Target, a DUF2288 domain-containing protein from Mesorhizobium: MKDGGPEYAQGDRVRLLRLSDEFLSGLPEEDVAELNTLIGREWTVEEWHEELGQLEISNALSQSATIHFAWVPPEWVERIR

Starting nanobody (VHH): QVQLVESGGGLVQAGGSLRLSCTASGRTSSIHLVAWFRQAPGKERDRVSAILWSGGRTWYHDSVKGRFTISRDNAKNTVYLQMNSLKPEDTAVYYCAALGRFARGTRSDYNYWGQGTQVTVSS

Structure prediction before any mutation:
Amino acid sequence: MKDGGPEYAQGDRVRLLRLSDEFLSGLPEEDVAELNTLIGREWTVEEWHEELGQLEISNALSQSATIHFAWVPPEWVERIR
Amino acid sequence: QVQLVESGGGLVQAGGSLRLSCTASGRTSSIHLVAWFRQAPGKERDRVSAILWSGGRTWYHDSVKGRFTISRDNAKNTVYLQMNSLKPEDTAVYYCAALGRFARGTRSDYNYWGQGTQVTVSS
């Protein structure tokens, strides 16, 4: 039930449910390998880009010291309370 | 990587029109969003308009809404900015920039930039 107010806010937690083949096919192999380990994991909403219908999300659980950022449509995530 | 080349800039009188083009090459399948930015002398570079590479969704800065239209030709890997009812305050170097769907290290940002094309609107 999401009526009124922003659908997502910075800091909200979501679980990444999937990345499409099209999403992954344009990325370097090492990025694909890391991202595949992060599907099913919790990500943080950085911004809801309402006019574009896109979430910007981040994850710092990778094996590298580097934070990963991704733009995804909201149907690829589920909100976590 | 991705290379971007702008064209279509020039000198035009106030009230006139120009169409800018931004042609992408290289690993264009990695592009998520293309935007036009502009930078006037002494000012910060500002995003003017954006379009999802997949098409359909667009964004416009309030200062250009109703006057500028962004579009994409998928077959040509080209994004256009149709600029109508131009005003002297639209004078700037216009850059196209591409943002990938994925980034490492820093929050997603525009990592690929064209060289810019000058737009000058005379009164």

The site combined the target's strand residues E46, E47, Q54, E56 and I67 to W71 with helical patches around F23, D31, L35 and L52. The binder's CDR3 paired its backbone with target I67, F69 and W71, while CDR1 and CDR2 lay against target L52 and Q54. Numbering is sequential along each chain, not an antibody scheme.

All structures and binding outcomes here were computed, and none was measured experimentally. Each step changed the working design, the best binder up to that point.

## Step 1: CDR2 and CDR3

L52->F/R57->T/L99->K made predicted binding much weaker. Binder L52 had rested on target L52 and Q54, R57 had hydrogen-bonded to the target's E51 backbone, and L99 had lain against target W71. The variant could not be placed reliably, so its contacts and the responsible change were unknown.

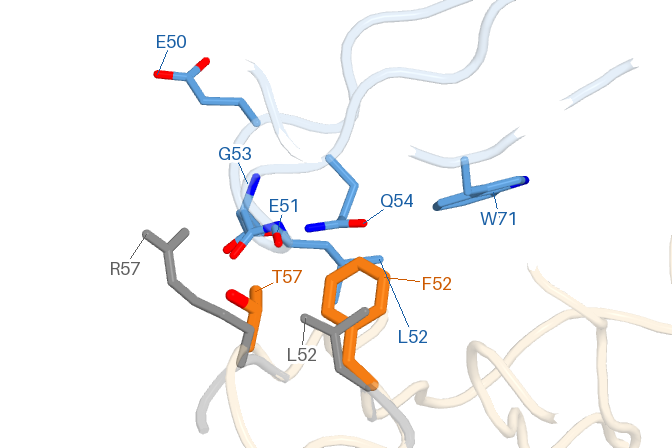
R57->T and L52->F overlaid on the earlier pose near target E51, L52 and Q54, with old side chains gray, new ones orange and target residues blue. The close-ups each come from a single predicted structure, whose polar contacts are dashed; the text follows the consensus of the predictions, so the two can differ.

## Step 2: CDR1 and CDR3

With S29->R/R107->L/S108->D, computed binding fell sharply. No trustworthy pose emerged. Binder R107 had formed salt bridges with target E47 and E56, and removing that positive charge while adding a negative one next door may have caused repulsion.

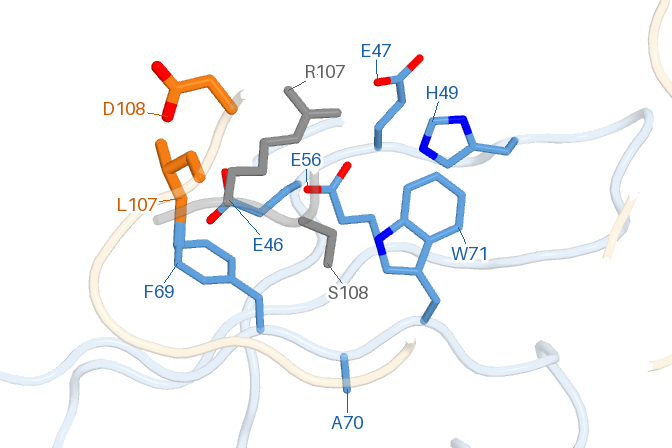
R107->L and S108->D near target E47, E56 and F69.

## Step 3: CDR3

F102->Y/A103->K/G105->A brought a predicted gain and became the working design. Y102 kept the phenylalanine's contacts with target L27, D31, L35 and H68, reached F23 and added a hydrogen bond to H68. K103 and A105 preserved the backbone pairing, and both now leaned on target F69.

Binder R101, R104 and S108 also gained hydrogen bonds, while R107 lost both salt bridges. Fuller packing along the strand plausibly outweighed that loss, though no single change could be credited.

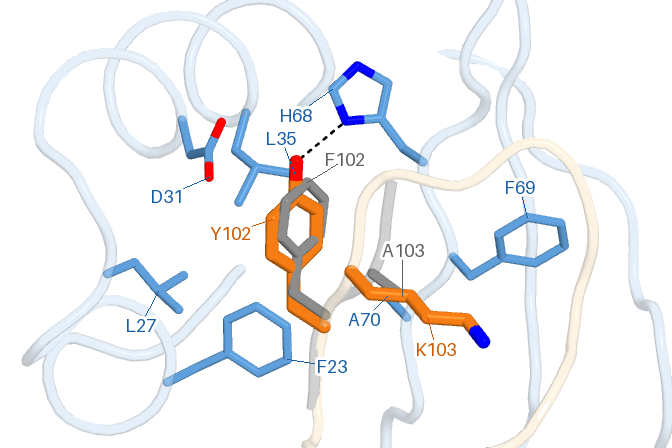
F102->Y and A103->K among target F23, L35, H68 and F69.

## Step 4: CDR2 and CDR3

The modelled interface improved with G55->T/R57->I/S108->R, and all three were carried forward. Serine 108 had hydrogen-bonded to target E56 and touched F69. The longer arginine formed salt bridges with both E47 and E56 and also reached E46. I57 stayed against target L52 but gave up the hydrogen bond to E51, and T55 made no lasting contact. Restoring a positive charge to the acidic patch was the likeliest benefit, though it was not tested alone.

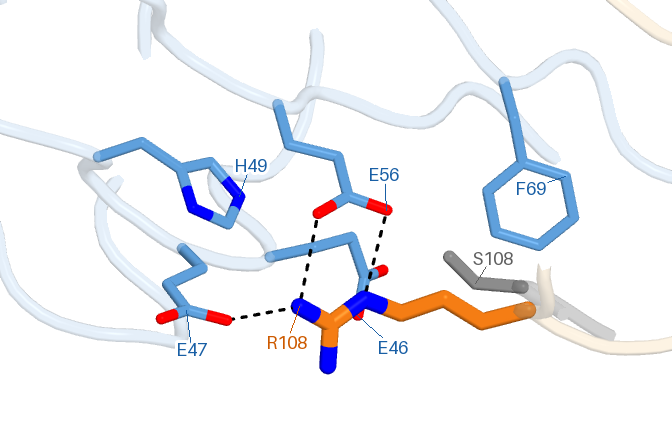
S108->R beside target E46, E47, E56 and F69.

## Step 5: CDR1 and CDR3

L33->I/T106->I/R107->K produced a large predicted loss. I33 touched target L52 and W71 as the leucine had, and binder positions 106 and 107 stayed at the fringe. The contacts did not account for the drop.

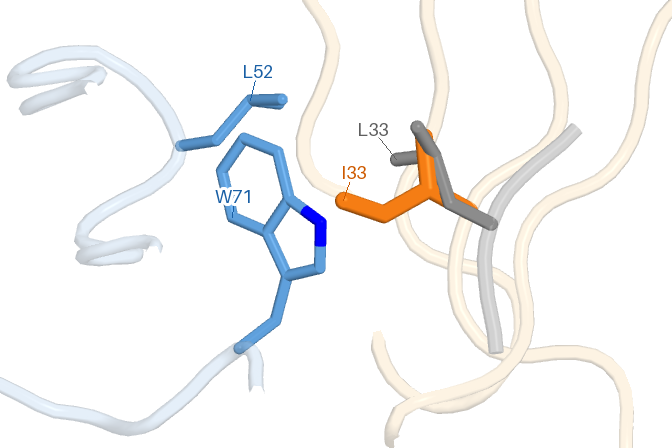
L33->I next to target L52 and W71.

## Step 6: CDR2 and CDR3

After L52->F/T106->N/R107->G, predicted binding was far weaker. The model found no dependable pose. Of the replaced residues, only binder L52 had made substantial contact, with target L52 and Q54. Phenylalanine there also featured in step 1, so its ring may have been too bulky, but other changes accompanied it both times.

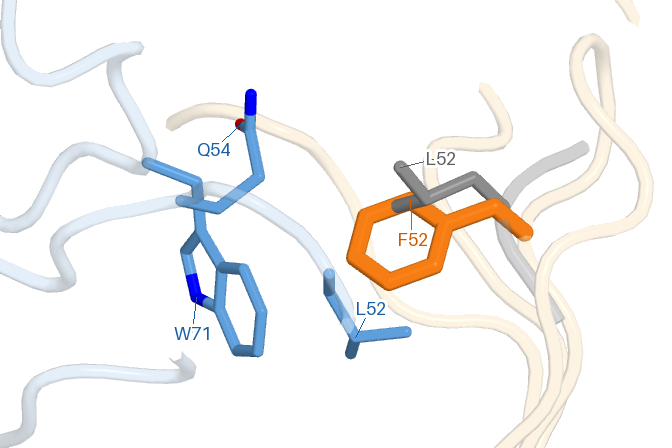
L52->F near target L52, Q54 and W71.

## Step 7: CDR3

R107->H left computed binding about level and was not kept. Both side chains only grazed target F69. With binder R108 serving the acidic patch, arginine at 107 appeared dispensable.

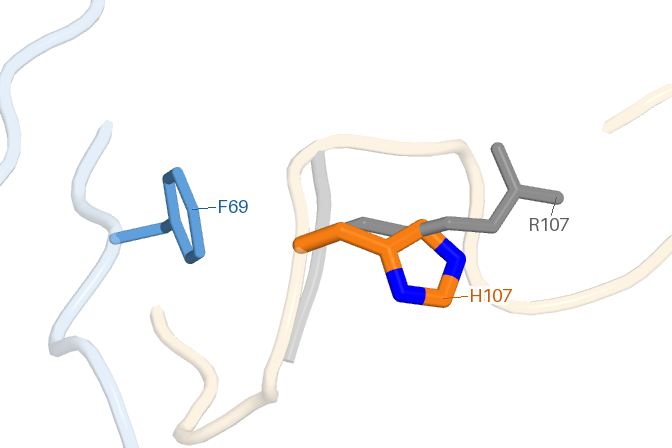
R107->H beside target F69.

## Step 8: CDR2 and CDR3

The modelled interface deteriorated badly with A50->G/T58->N/R104->N. Binder R104 had formed salt bridges with target D31 and E34 and lain against H68, whereas asparagine offered only hydrogen bonds to D31 and T66. Binder L33 also lost target W71, and A105 lost F69. Positions 50 and 58 remained marginal, which made the missing charge a reasonable but unproven cause.

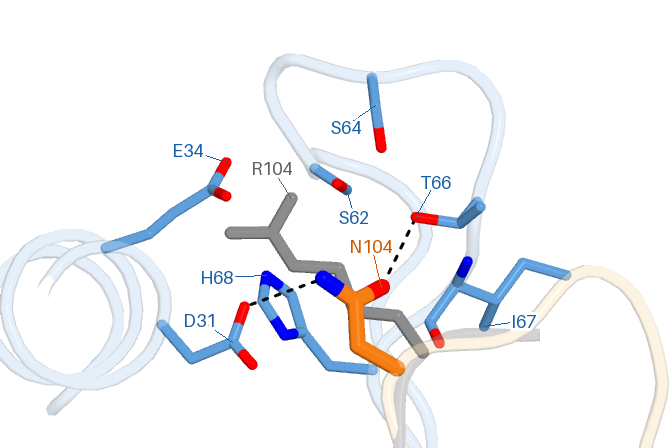
R104->N near target D31, E34, T66 and H68.

## Step 9: CDR1 and CDR3

L33->D/Y102->K/A105->Y sent computed binding steeply down. Its pose was too uncertain to read contacts from. Two charges replaced side chains that had sat on largely hydrophobic target surfaces, and a large ring replaced the methyl against target F69. Any of these could have disrupted the fit.

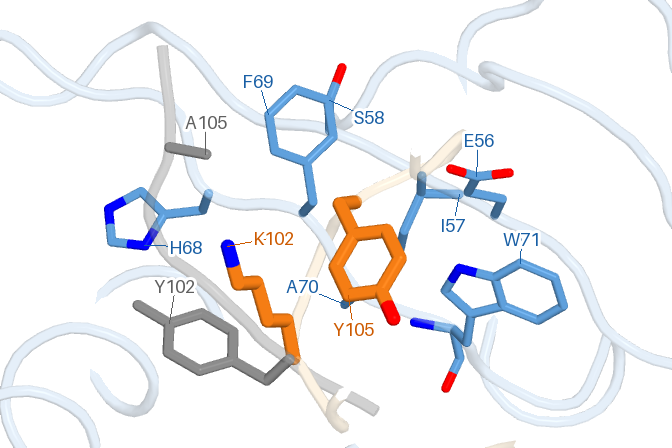
A105->Y and Y102->K overlaid on the earlier pose near target E56, H68 and F69.

## Step 10: CDR3

Predicted binding was much weaker for K103->S/A105->G/T106->S. The backbone hydrogen bonds survived, but S103 and G105 no longer packed against target F69. Binder R107 regained salt bridges to target E47 and E56, while R108 lost its hold on E46 and E56. This suggested that side-chain cover of F69 mattered beyond the backbone pairing.

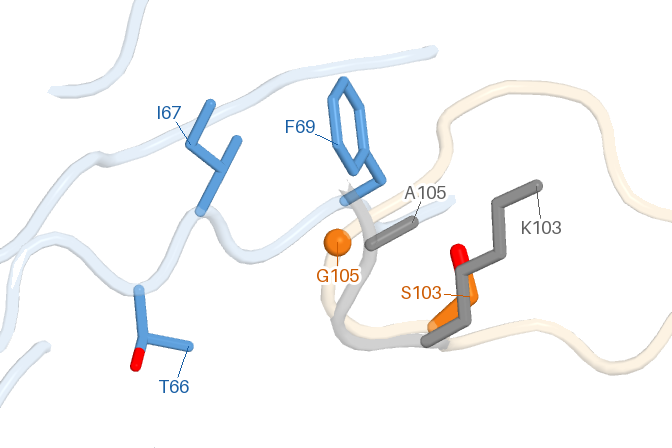
K103->S and A105->G along target T66, I67 and F69.

## Step 11: CDR2

T58->H made no appreciable difference to predicted binding, and threonine stayed. Either residue merely brushed target E51 and L52.

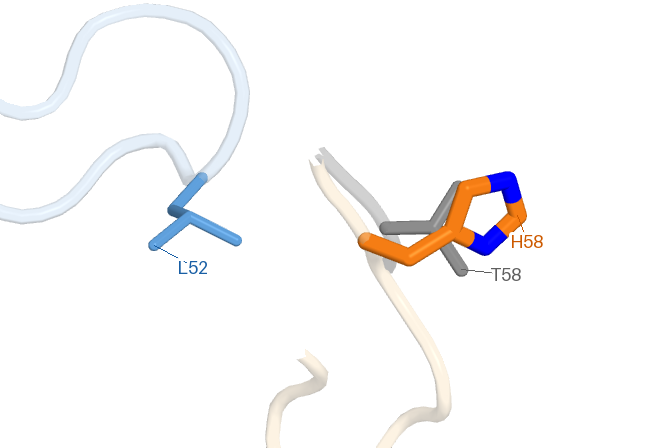
T58->H near target L52.

## Step 12: CDR2 and CDR3

A large predicted loss followed L52->M/Y102->M/R107->Y. M52 and Y107 kept their predecessors' contacts. M102 still touched target L35 and H68 but lost F23, L27, D31 and the hydrogen bond to H68. Among other shifts, binder R101 lost its backbone bond with target W71. A flexible methionine probably filled the space less well than the aromatic ring.

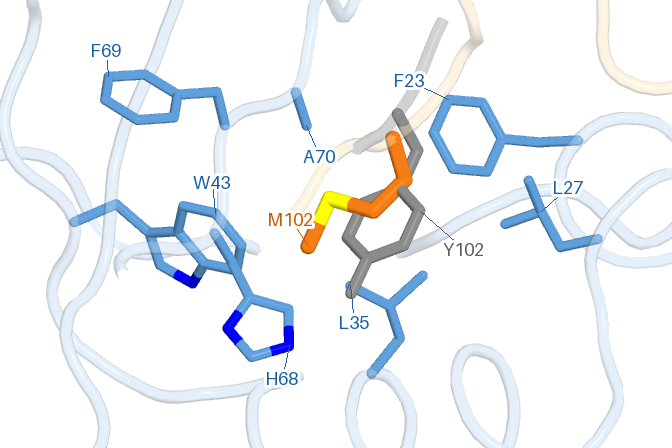
Y102->M among target F23, L27, L35 and H68.

## Step 13: CDR3

With N111->D, computed binding went up, and this variant became the working design. Neither residue made steady contact with the target, so the contacts offered no explanation. An indirect effect on the loop's shape was possible.

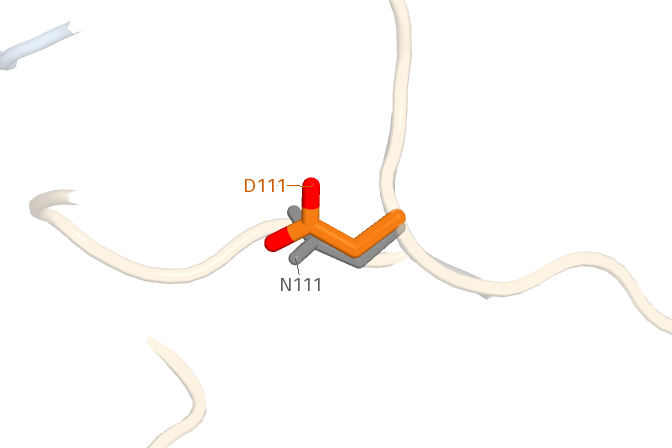
N111->D, with no target residue close enough to be drawn.

## Step 14: CDR3

K103->D weakened predicted binding greatly. Aspartate kept the backbone bond with target F69 but lost the side-chain packing, and binder L33 slipped off target L52. Lysine's long aliphatic stem probably suited the F69 ring, while a short carboxylate covered little and brought negative charge to an acidic target.

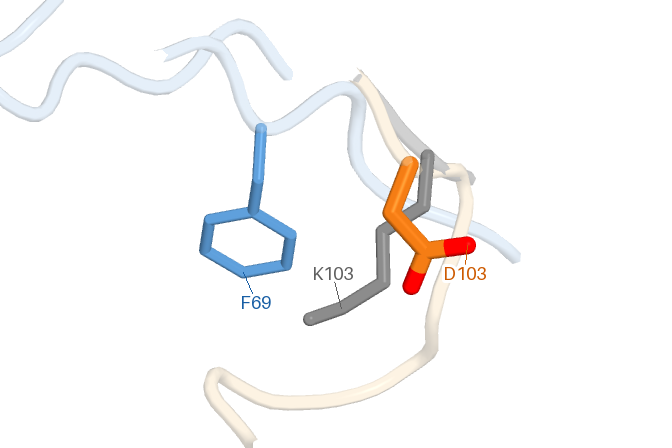
K103->D beside target F69.

## Step 15: CDR3

The modelled interface was essentially unchanged by T106->V, which was not adopted. The similarly sized valine skimmed target A65, T66 and I67, suggesting that the threonine's hydroxyl contributed little.

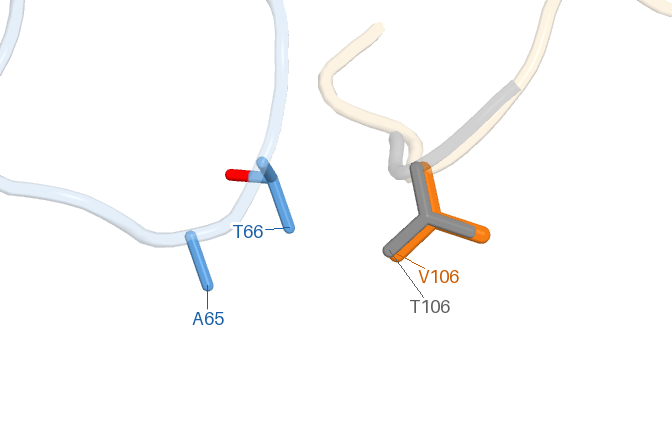
T106->V near target A65 and T66.

## Step 16: CDR2

Computed binding held steady with I57->L, and isoleucine was retained. Both isomers rested on target L52. Binder R47 gained a salt bridge to target E47 and binder L33 lost target L52, with no net effect.

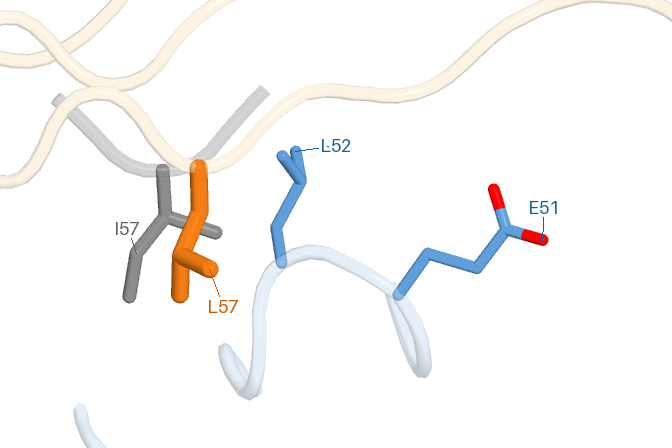
I57->L next to target E51 and L52.

## Step 17: CDR1, CDR2 and CDR3

L33->R/I57->L/L99->Q gave a predicted loss. R33 kept target W71 but not L52, and Q99 traded packing on W71 for a hydrogen bond. Since I57->L alone had been neutral, the two polar replacements beside the tryptophan were the likelier cause.

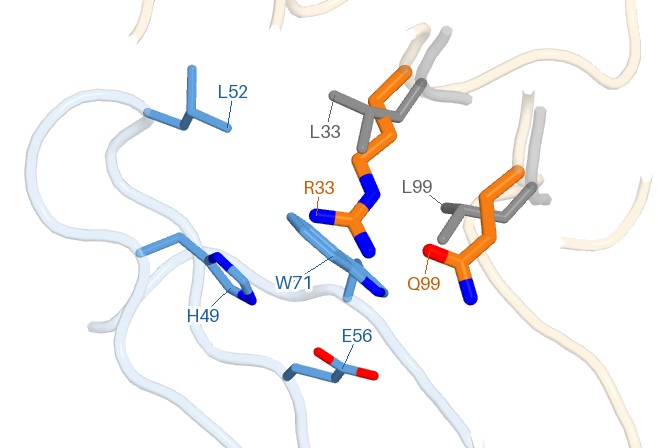
L33->R and L99->Q near target L52 and W71.

## The final design

The best design overall came from step 13 and combined G55->T/R57->I/F102->Y/A103->K/G105->A/S108->R/N111->D. Its predicted binding was much stronger than the starting nanobody's, and its interface was modelled with confidence.

Final sequence: QVQLVESGGGLVQAGGSLRLSCTASGRTSSIHLVAWFRQAPGKERDRVSAILWSTGITWYHDSVKGRFTISRDNAKNTVYLQMNSLKPEDTAVYYCAALGRYKRATRRDYDYWGQGTQVTVSS

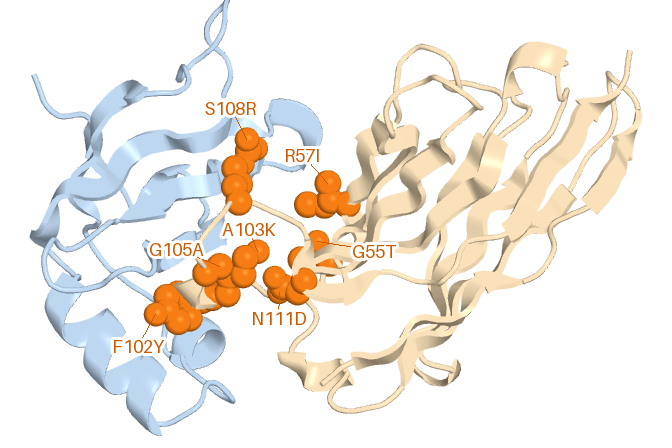
The final complex, with the target pale blue, the binder pale orange and side chains that differ from the start as orange spheres.

## What the target wants

The predictions favored a CDR3 whose backbone at 101, 103 and 105 paired with target W71, F69 and I67. Along it, they favored an aromatic at 102, with tyrosine reaching target F23, L27, L35 and H68, and lysine at 103 and alanine at 105 to cover F69. Arginines at 104 and 108 matched the target's acidic patches at D31 and E47/E56. Aliphatic residues at binder 33, 52, 57 and 99 suited the surface around target L52 and W71. Aspartate at 111 helped for reasons the contacts did not reveal.

The clearest thing to avoid was aspartate at 103. Evidence from combined changes also argued against losing the ring at 102 or the charge at 104, shrinking 103 and 105, placing phenylalanine at 52, or making 33 and 99 polar. Binder positions 57, 58, 106 and 107 each tolerated a substitution without predicted benefit.